Nanobody swaps against a Lentilactobacillus Cof-like hydrolase

A helical leucine set among acidic residues marked this site on the target, a Cof-like hydrolase from Lentilactobacillus. A script chose swaps in a nanobody binder, applying each set to the best design so far, the parent. All structures and outcomes were computed, and none was measured in the laboratory.

Target sequence: MPDKLAVFDLDGTLCDAGTLAVSAATIAALDHLKATGVLPVVASGRSYYEVKDLLELLDLHTFILANGCYIVYHDQVIQNYQFPTAAIEDVLAVATAHHDAVGFFNQRGFAISEMTPLTRQHVARMRVTNVPIDRYYYRHAPVNFLNLYMTGEKDAAYQARFKDQLSILRYAPDAVDVMPTTVSKASGILKIKARLHQPSAPVYVFGDQNNDLSMFDLADYGIAMRQSSAPLKQKAAYVATSAHGVLEGLKHYQLIK

Starting nanobody: QVQLVESGGGLVQAGGSLRLSCAASGYTFSNEYLGWFRQAPGKEREGVAAMAWERPVALYADSVKGRFTISRDKGKNTVYLQMDSLKPEDTATYYCAAMRSLRDMNKADHWGQGTQVTVSS

This is the structural model for those sequences.
């Protein structure tokens, strides 16, 4: 019966951004947490197909994926958000007017609306091969969330157009995640916490980017990685100074030896 | 019948690079995982890097993460270890292994004969 919750972002926190490389010490630390009454949880914008091998390697059975659109608790799916077709078509219409490509994502795969120079740059950075192009993917496959492939000067226009309906979360210079405003990593933590035998259990959160700010607001203890944004460091209870900030933070709070 | 053959070892100055290869014969990599291990004289064999054959997941020892990269070429039935920024403490015999799990480094089904890497200061 866990009496603490430890929530970890993936890219740049538990693993290397993009490559998903992990260290043996990280696996040992997570095993120690599980053995000592701490529930380790991943919170990520990535889909299950991108990280299933990593989750198996880490031996993690509770995770918040697709920024909260897909939540698993002890191997049981407890959230699987389905993006409505009408909302997808509204996003496509705006993206067409801006000449922006759209990505459609579910837990088994994805497709993009078109290949542009920006999407080509982005998929190379993310080391993705064999990128399916299908503007109408959403007509024959479920969609949990979308991407927009655009540079940051367009964020305000999309945010204004979809105010109160959709959240726009930038995760790369050339890409944002798009999900409903009712879904987030933070709301996913609340859903996991509600299922604990001790719902007042302390929550430790590890992250590095502004898209982790809401998790830090929720956490009892926020641990920022050394490379974190200034706003995130300001919210942190602890700021790591080494390259392995997860281990440093866990040791600082005596969650591992 | 099954053979894993390492190659690409040698002598290199500190800060240099080497690329190790592990080719299989009489065996197609059908195990889910492959690893590189090393053993310095008088020391226990230790895991260096491991990866899934079919999937893009990799694990590294803390002492090599950021400097070494494991990869494979399915068409050549070969696993690689790219070693950059080499240090004298990387001096060891390096072994390729076919493994049942990334989490159990002691459970290798097949081992290579090893290739020597020597890093001079």
């Amino acid at each position: 019966m866990p009496d603490k919750l430890a929530v970890f972002d993936l890219d740049g926190t538990l693993c290397d951004a993009g490559t998903l490389a992990v260290s043996a010490a990280t696996i040992a630390a997570l095993d120690h947490l599980k053995a000592t009454g701490v529930l380790p949880v991943v919170a990520s914008g990535r889909s299950y197909y991108e990280v299933k091998d990593l989750l198996e390697l880490l031996d993690l059975h509770t995770f918040i994926l697709a920024n909260g659109c897909y939540i698993v608790y002890h191997d049981q799916v407890i959230q699987n958000y389905q993006f409505p077709t009408a909302a997808i078509e509204d996003v496509l219409a705006v993206a067409t007017a801006h000449h922006d490509a759209v990505g459609f994502f579910n837990q088994r795969g994805f497709a993009i609306s078109e290949m542009t120079p920006l999407t080509r740059q982005h998929v190379a950075r993310m080391r993705v091969t064999n990128v399916p192009i299908d503007r109408y993917y959403y007509r024959h496959a479920p969609v949990n969330f979308l991407n927009l492939y655009m540079t940051g000067e367009k964020d305000a226009a999309y945010q204004a157009r979809f105010k109160d309906q959709l959240s726009i979360l930038r995760y790369a210079p050339d890409a944002v995640d798009v999900m409903p405003t009712t879904v987030s990593k933070a709301s996913g933590i609340l859903k996991i916490k509600a299922r604990l035998h001790q719902p007042s259990a302390p929550v430790y959160v590890f992250g590095d980017q502004n898209n982790d700010l809401s998790m830090f607001d929720l956490a009892d203890y926020g641990i920022a990685m050394r490379q974190s944004s200034a706003p995130l460091k300001q919210k942190a209870a602890y700021v790591a100074t080494s390259a392995h900030g997860v281990l440093e933070g866990l040791k600082h709070y005596q969650l591992i030896k | 019948q099954v053979q894993l053959v390492e190659s690409g070892g040698g002598l290199v100055q500190a800060g240099g690079s080497l690329r190790l290869s592990c080719a299989a014969s009489g065996y197609t990599f059908s195990n889910e995982y492959l690893g590189w291990f090393r053993q310095a004289p008088g020391k226990e064999r230790e895991g260096v890097a491991a990866m899934a054959w079919e999937r893009p997941v990799a694990l590294y020892a803390d002492s090599v993460k950021g400097r070494f990269t494991i990869s494979r070429d399915k068409g050549k039935n070969t696993v690689y270890l790219q070693m950059d920024s080499l240090k004298p403490e990387d001096t060891a015999t390096y072994y390729c292994a076919a493994m049942r799990s990334l989490r159990d480094m002691n459970k290798a089904d097949h081992w290579g004969q090893g290739t020597q890497v020597t890093v001079s200061s």

Numbering ran sequentially along each chain, without an antibody scheme. That leucine, target Leu57, initially met binder Val57 in CDR2 and Leu102 and Arg103 in CDR3. Nearby, binder Ala58 and Tyr60 made backbone hydrogen bonds to a target strand at Val22.

Candidate 1 swapped binder alanine 58 to leucine and arginine 103 to glycine, and ranked far worse than the parent. Ala58 had paired with the target strand, while Arg103 had formed a salt bridge with target Asp31, lain against target Leu57 and hydrogen-bonded to its backbone. The candidate could not be placed reliably, so crowding at the strand and loss of the arginine both remained possible causes.

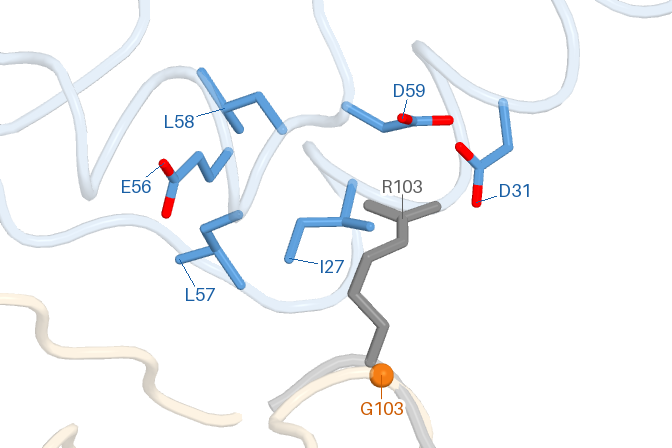
Arginine 103 to glycine, overlaid on the parent's pose near target Asp31 and Leu57, with the old side chain gray, the new residue orange and target residues blue. Here and below, any dashes link polar atoms that lie close in one sampled model; the discussion ignores those that don't recur across predictions.

Candidate 2 combined binder leucine 59 to phenylalanine with leucine 102 to histidine, which was expected to hurt greatly. In CDR2, Leu59 had nestled among target Val22, Ser23, Ala24 and Ile27, while Leu102 had touched target Leu57. No dependable complex emerged. Either the extra bulk or the more polar histidine may have suited these largely nonpolar contacts poorly.

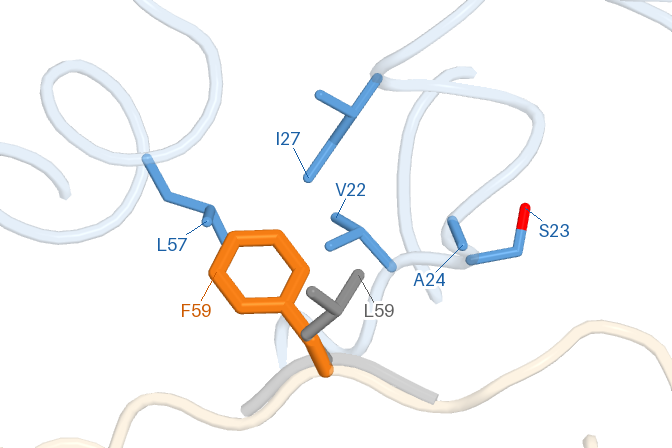
Leucine 59 to phenylalanine, overlaid on the parent's pose near target Val22 and Ile27.

Candidate 3, binder arginine 103 to lysine, ranked worse. Lysine still lay against target Leu57 but lost the hydrogen bond to its backbone and the salt bridge to target Asp31, and some CDR2 contacts shifted. Positive charge alone seemed insufficient, perhaps because only arginine's longer, forked side chain could reach both partners.

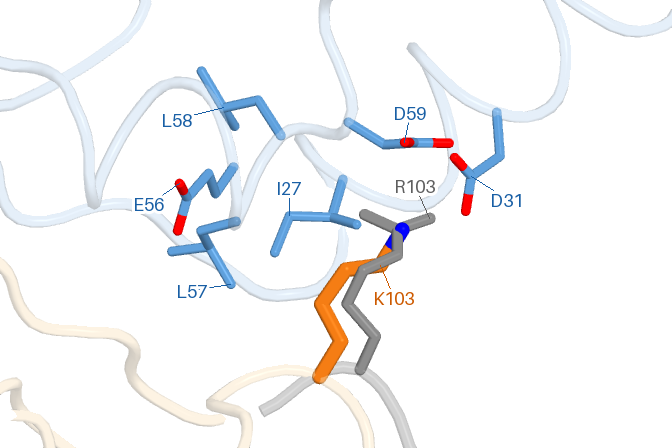
Arginine 103 to lysine beside target Asp31 and Leu57.

In candidate 4, binder leucine 102 to phenylalanine and arginine 103 to phenylalanine together ranked far worse. Both original residues had rested on target Leu57, and the new arrangement was too uncertain to interpret. Phenylalanine offered nonpolar surface but could not replace arginine's salt bridge or hydrogen bond, which may have contributed.

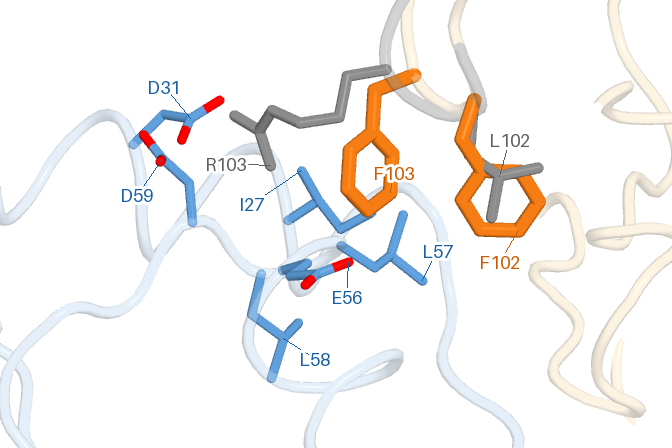
Leucine 102 and arginine 103 to phenylalanine, overlaid on the parent's pose near target Asp31 and Leu57.

Candidate 5 made the binder swap leucine 59 to phenylalanine alone, and was expected to hurt severely. This single change left no credible placement on the target. The space that leucine had filled between target Val22 and Ile27 was probably too tight for a rigid ring.

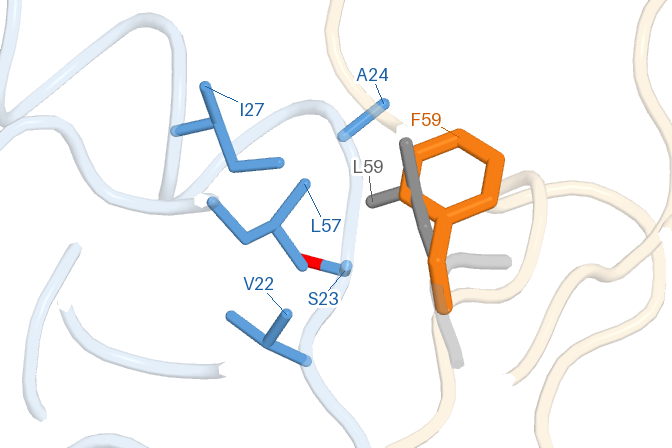
Leucine 59 to phenylalanine beside target Val22, Ala24 and Ile27.

Candidate 6 changed binder leucine 102 to methionine, ranked better and became the parent. Methionine kept the contact with target Leu57, while binder Val57 moved from that leucine to target Leu54. A flexible, unbranched side chain may have settled more easily against the helix, although position 102 gained no new partner.

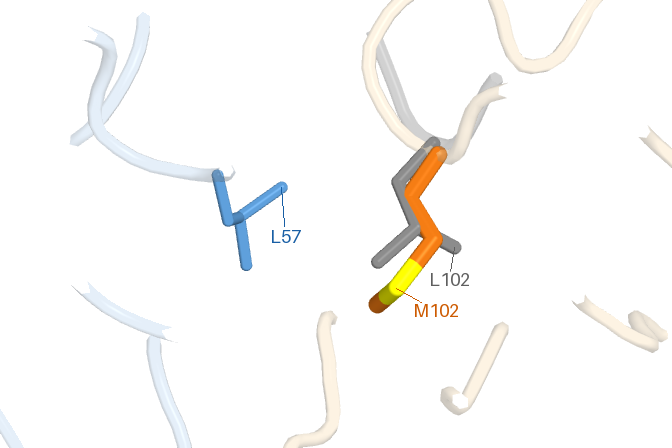
Leucine 102 to methionine beside target Leu57.

With binder asparagine 106 to aspartate, candidate 7 ranked about the same and was not kept. This CDR3 position had no lasting contact with the target before or after, so the added charge apparently mattered little.

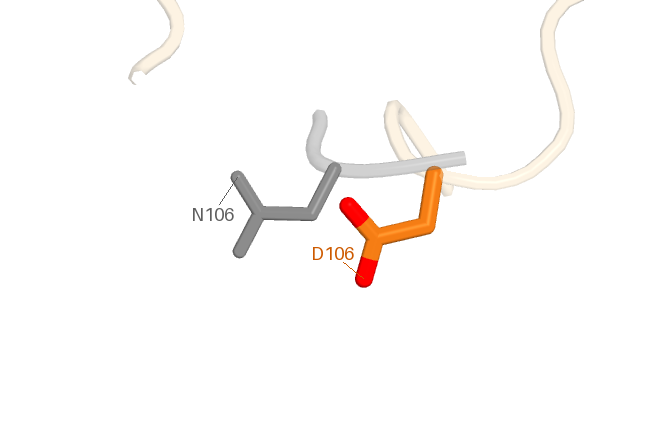
Asparagine 106 to aspartate, with no target residue close enough to draw.

Candidate 8 paired binder arginine 55 to tyrosine with leucine 59 to serine, and ranked much worse. In the parent's CDR2, Arg55 had formed a salt bridge with target Asp53 and a hydrogen bond to the backbone of target Tyr49, while Leu59 now reached target Leu57 as well as its earlier partners. The new contacts could not be trusted. Losing the charge, the nonpolar bulk or both could have explained the drop.

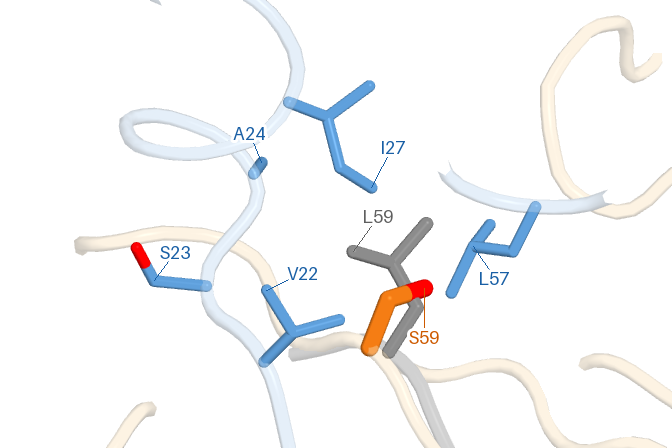
Leucine 59 to serine beside target Val22, Ile27 and Leu57.

Binder arginine 103 to histidine, candidate 9, was expected to hurt badly. Arginine had linked target Asp31 and Leu57 and also touched target Asp59, whereas histidine gave no convincing complex. Shorter and mostly uncharged, it probably could not make the same link.

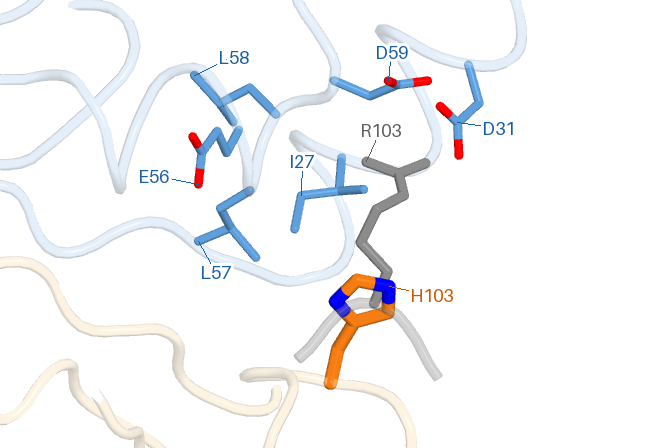
Arginine 103 to histidine beside target Asp31, Leu57 and Asp59.

Candidate 10 swapped binder arginine 55 to lysine and ranked roughly level with the parent, which stayed. Lysine still touched target Asp53, but its salt bridge moved to target Glu56, and the hydrogen bond to target Tyr49 disappeared. The acidic helix seemed to offer an alternative partner that made up the difference.

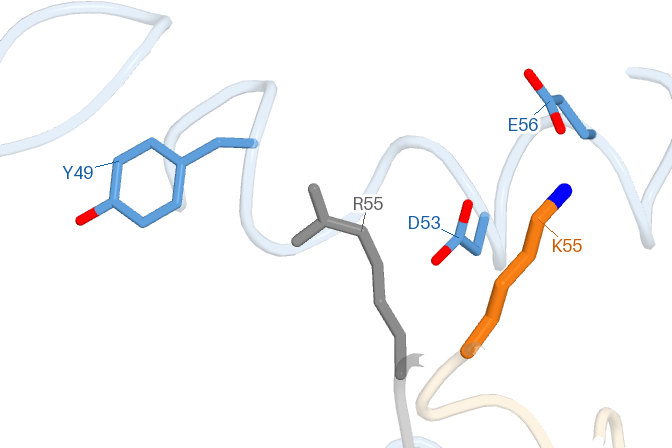
Arginine 55 to lysine beside target Tyr49, Asp53 and Glu56.

Candidate 11, binder proline 56 to isoleucine, was expected to help and was carried forward. This CDR2 proline had only grazed Thr19 in a target loop, whereas isoleucine sat against it. The larger nonpolar side chain probably filled a gap, though freeing the backbone from proline's ring may also have mattered.

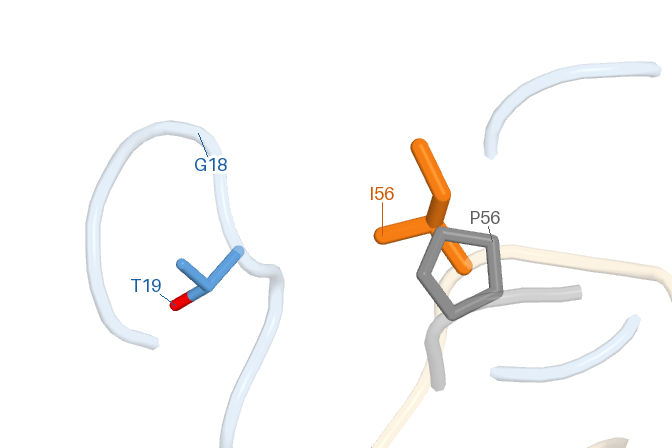
Proline 56 to isoleucine beside target Gly18 and Thr19.

Candidate 12 took binder arginine 55 to glycine and methionine 102 to leucine, and ranked far worse. Glycine lost the salt bridge with target Asp53 and scarcely reached that residue, and binder Ile56 came away from target Thr19. Leu102 still met target Leu57. A lost charge and a looser CDR2 were plausible causes, but undoing the earlier methionine swap may have added to the cost.

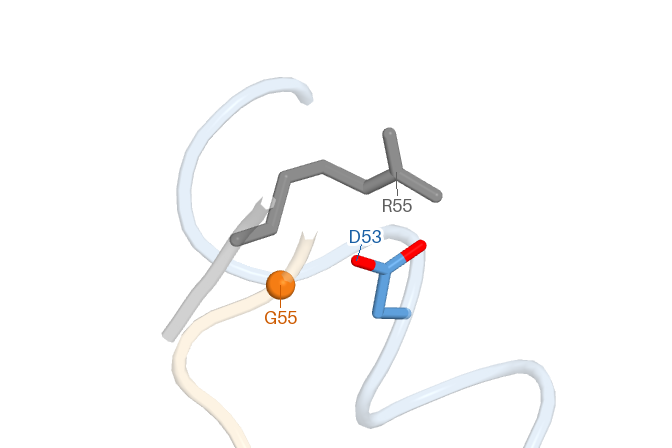
Arginine 55 to glycine beside target Asp53.

Candidate 13 repeated binder arginine 55 to lysine, now beside Ile56, and ranked worse. Lysine kept both the contact and the salt bridge with target Asp53, so the local contacts did not explain the result. Farther away, binder Asp62 lost a hydrogen bond to the backbone of target Ala24. Tolerance for lysine apparently depended on the parent.

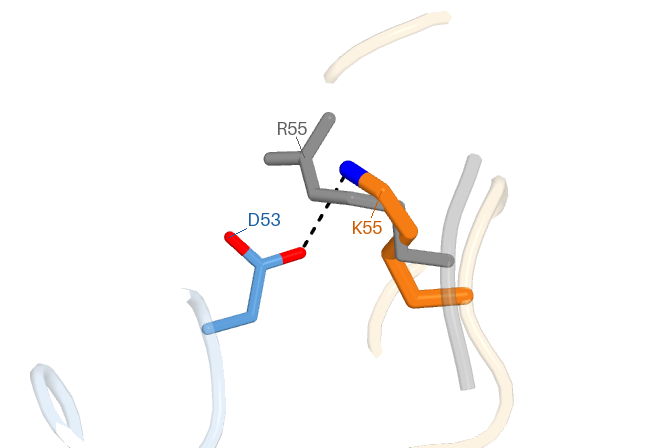
Arginine 55 to lysine beside target Asp53.

In candidate 14, binder alanine 58 to proline and arginine 103 to proline were expected to hurt greatly as a pair. Ala58 had touched target Ala21 and paired with target Val22, while Arg103 had held target Asp31 and Leu57. The candidate's position was left uncertain. Proline, rigid and lacking a backbone amide hydrogen, could have disturbed the strand pairing, and it offered nothing in place of arginine's charge.

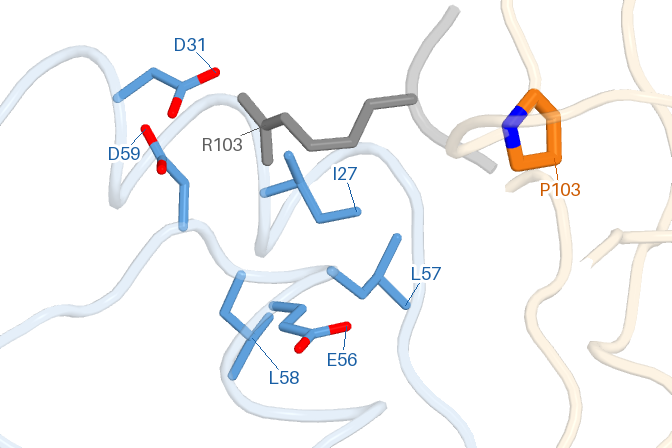
Arginine 103 to proline, overlaid on the parent's pose near target Asp31 and Leu57.

Candidate 15 combined binder asparagine 31 to threonine with asparagine 106 to aspartate, and ranked better, so both were kept. Neither position, in CDR1 and CDR3 respectively, touched the target consistently before or after, leaving the gain unexplained by contacts. Asp106 alone had been neutral on an earlier parent, but Thr31 was never tried alone, so the credit stayed with the pair.

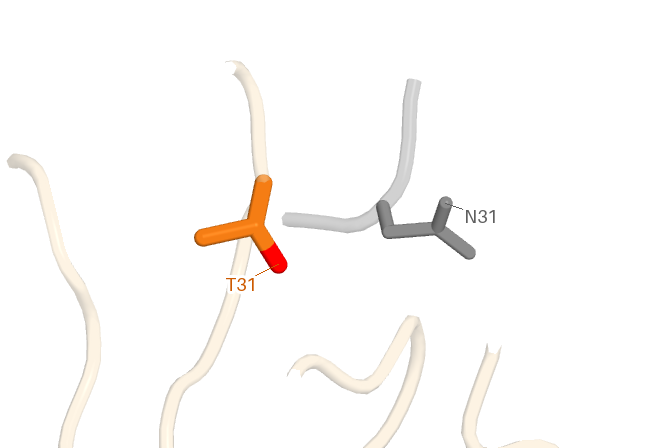
Asparagine 31 to threonine, with no target residue close enough to draw.

Candidate 15 was the best overall. Carrying Thr31, Ile56, Met102 and Asp106, it ranked far better than the starting nanobody and had a confidently predicted interface.

Final nanobody: QVQLVESGGGLVQAGGSLRLSCAASGYTFSTEYLGWFRQAPGKEREGVAAMAWERIVALYADSVKGRFTISRDKGKNTVYLQMDSLKPEDTATYYCAAMRSMRDMDKADHWGQGTQVTVSS

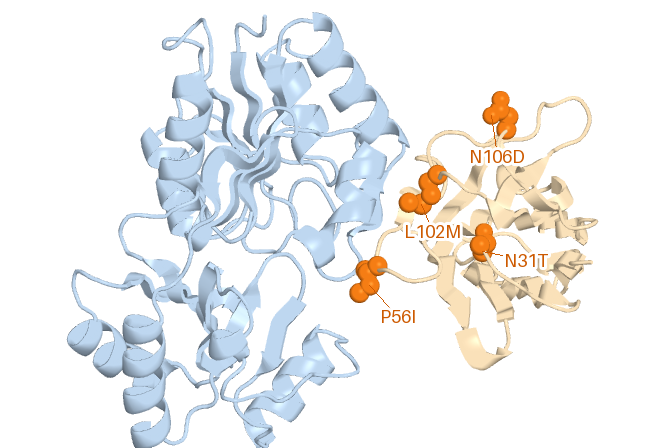
The whole final complex, with the target pale blue, the binder pale orange and side chains that differ from the start as orange spheres.

The predictions favored a binder that paired with the target's strand and placed nonpolar side chains alongside it, flanked by positive charges. Binder Ala58 and Tyr60 supplied the backbone pairing at target Val22. In the framework, binder Asp62 hydrogen-bonded to target Ser23 and Ala25, and binder Lys65 formed a salt bridge with target Asp16, though positions 60, 62 and 65 were never varied.

For the nonpolar contacts, the predictions favored isoleucine at binder position 56 against target Thr19 and Leu20, leucine at 59 among target Val22, Ile27 and Leu57, and methionine at 102 against target Leu57. The unchanged binder Val57 lay against target Asp53 and Leu54. Arginine was preferred at binder position 103, where it joined target Asp31 to the Leu57 backbone, and less strictly at 55, opposite target Asp53. The clearest things to avoid were phenylalanine at 59 and lysine or histidine at 103. Uncharged residues at 55 or 103, leucine or proline at 58, serine at 59 and aromatic rings at 102 also appeared in poorly ranked candidates, but in paired swaps that left their separate costs unknown.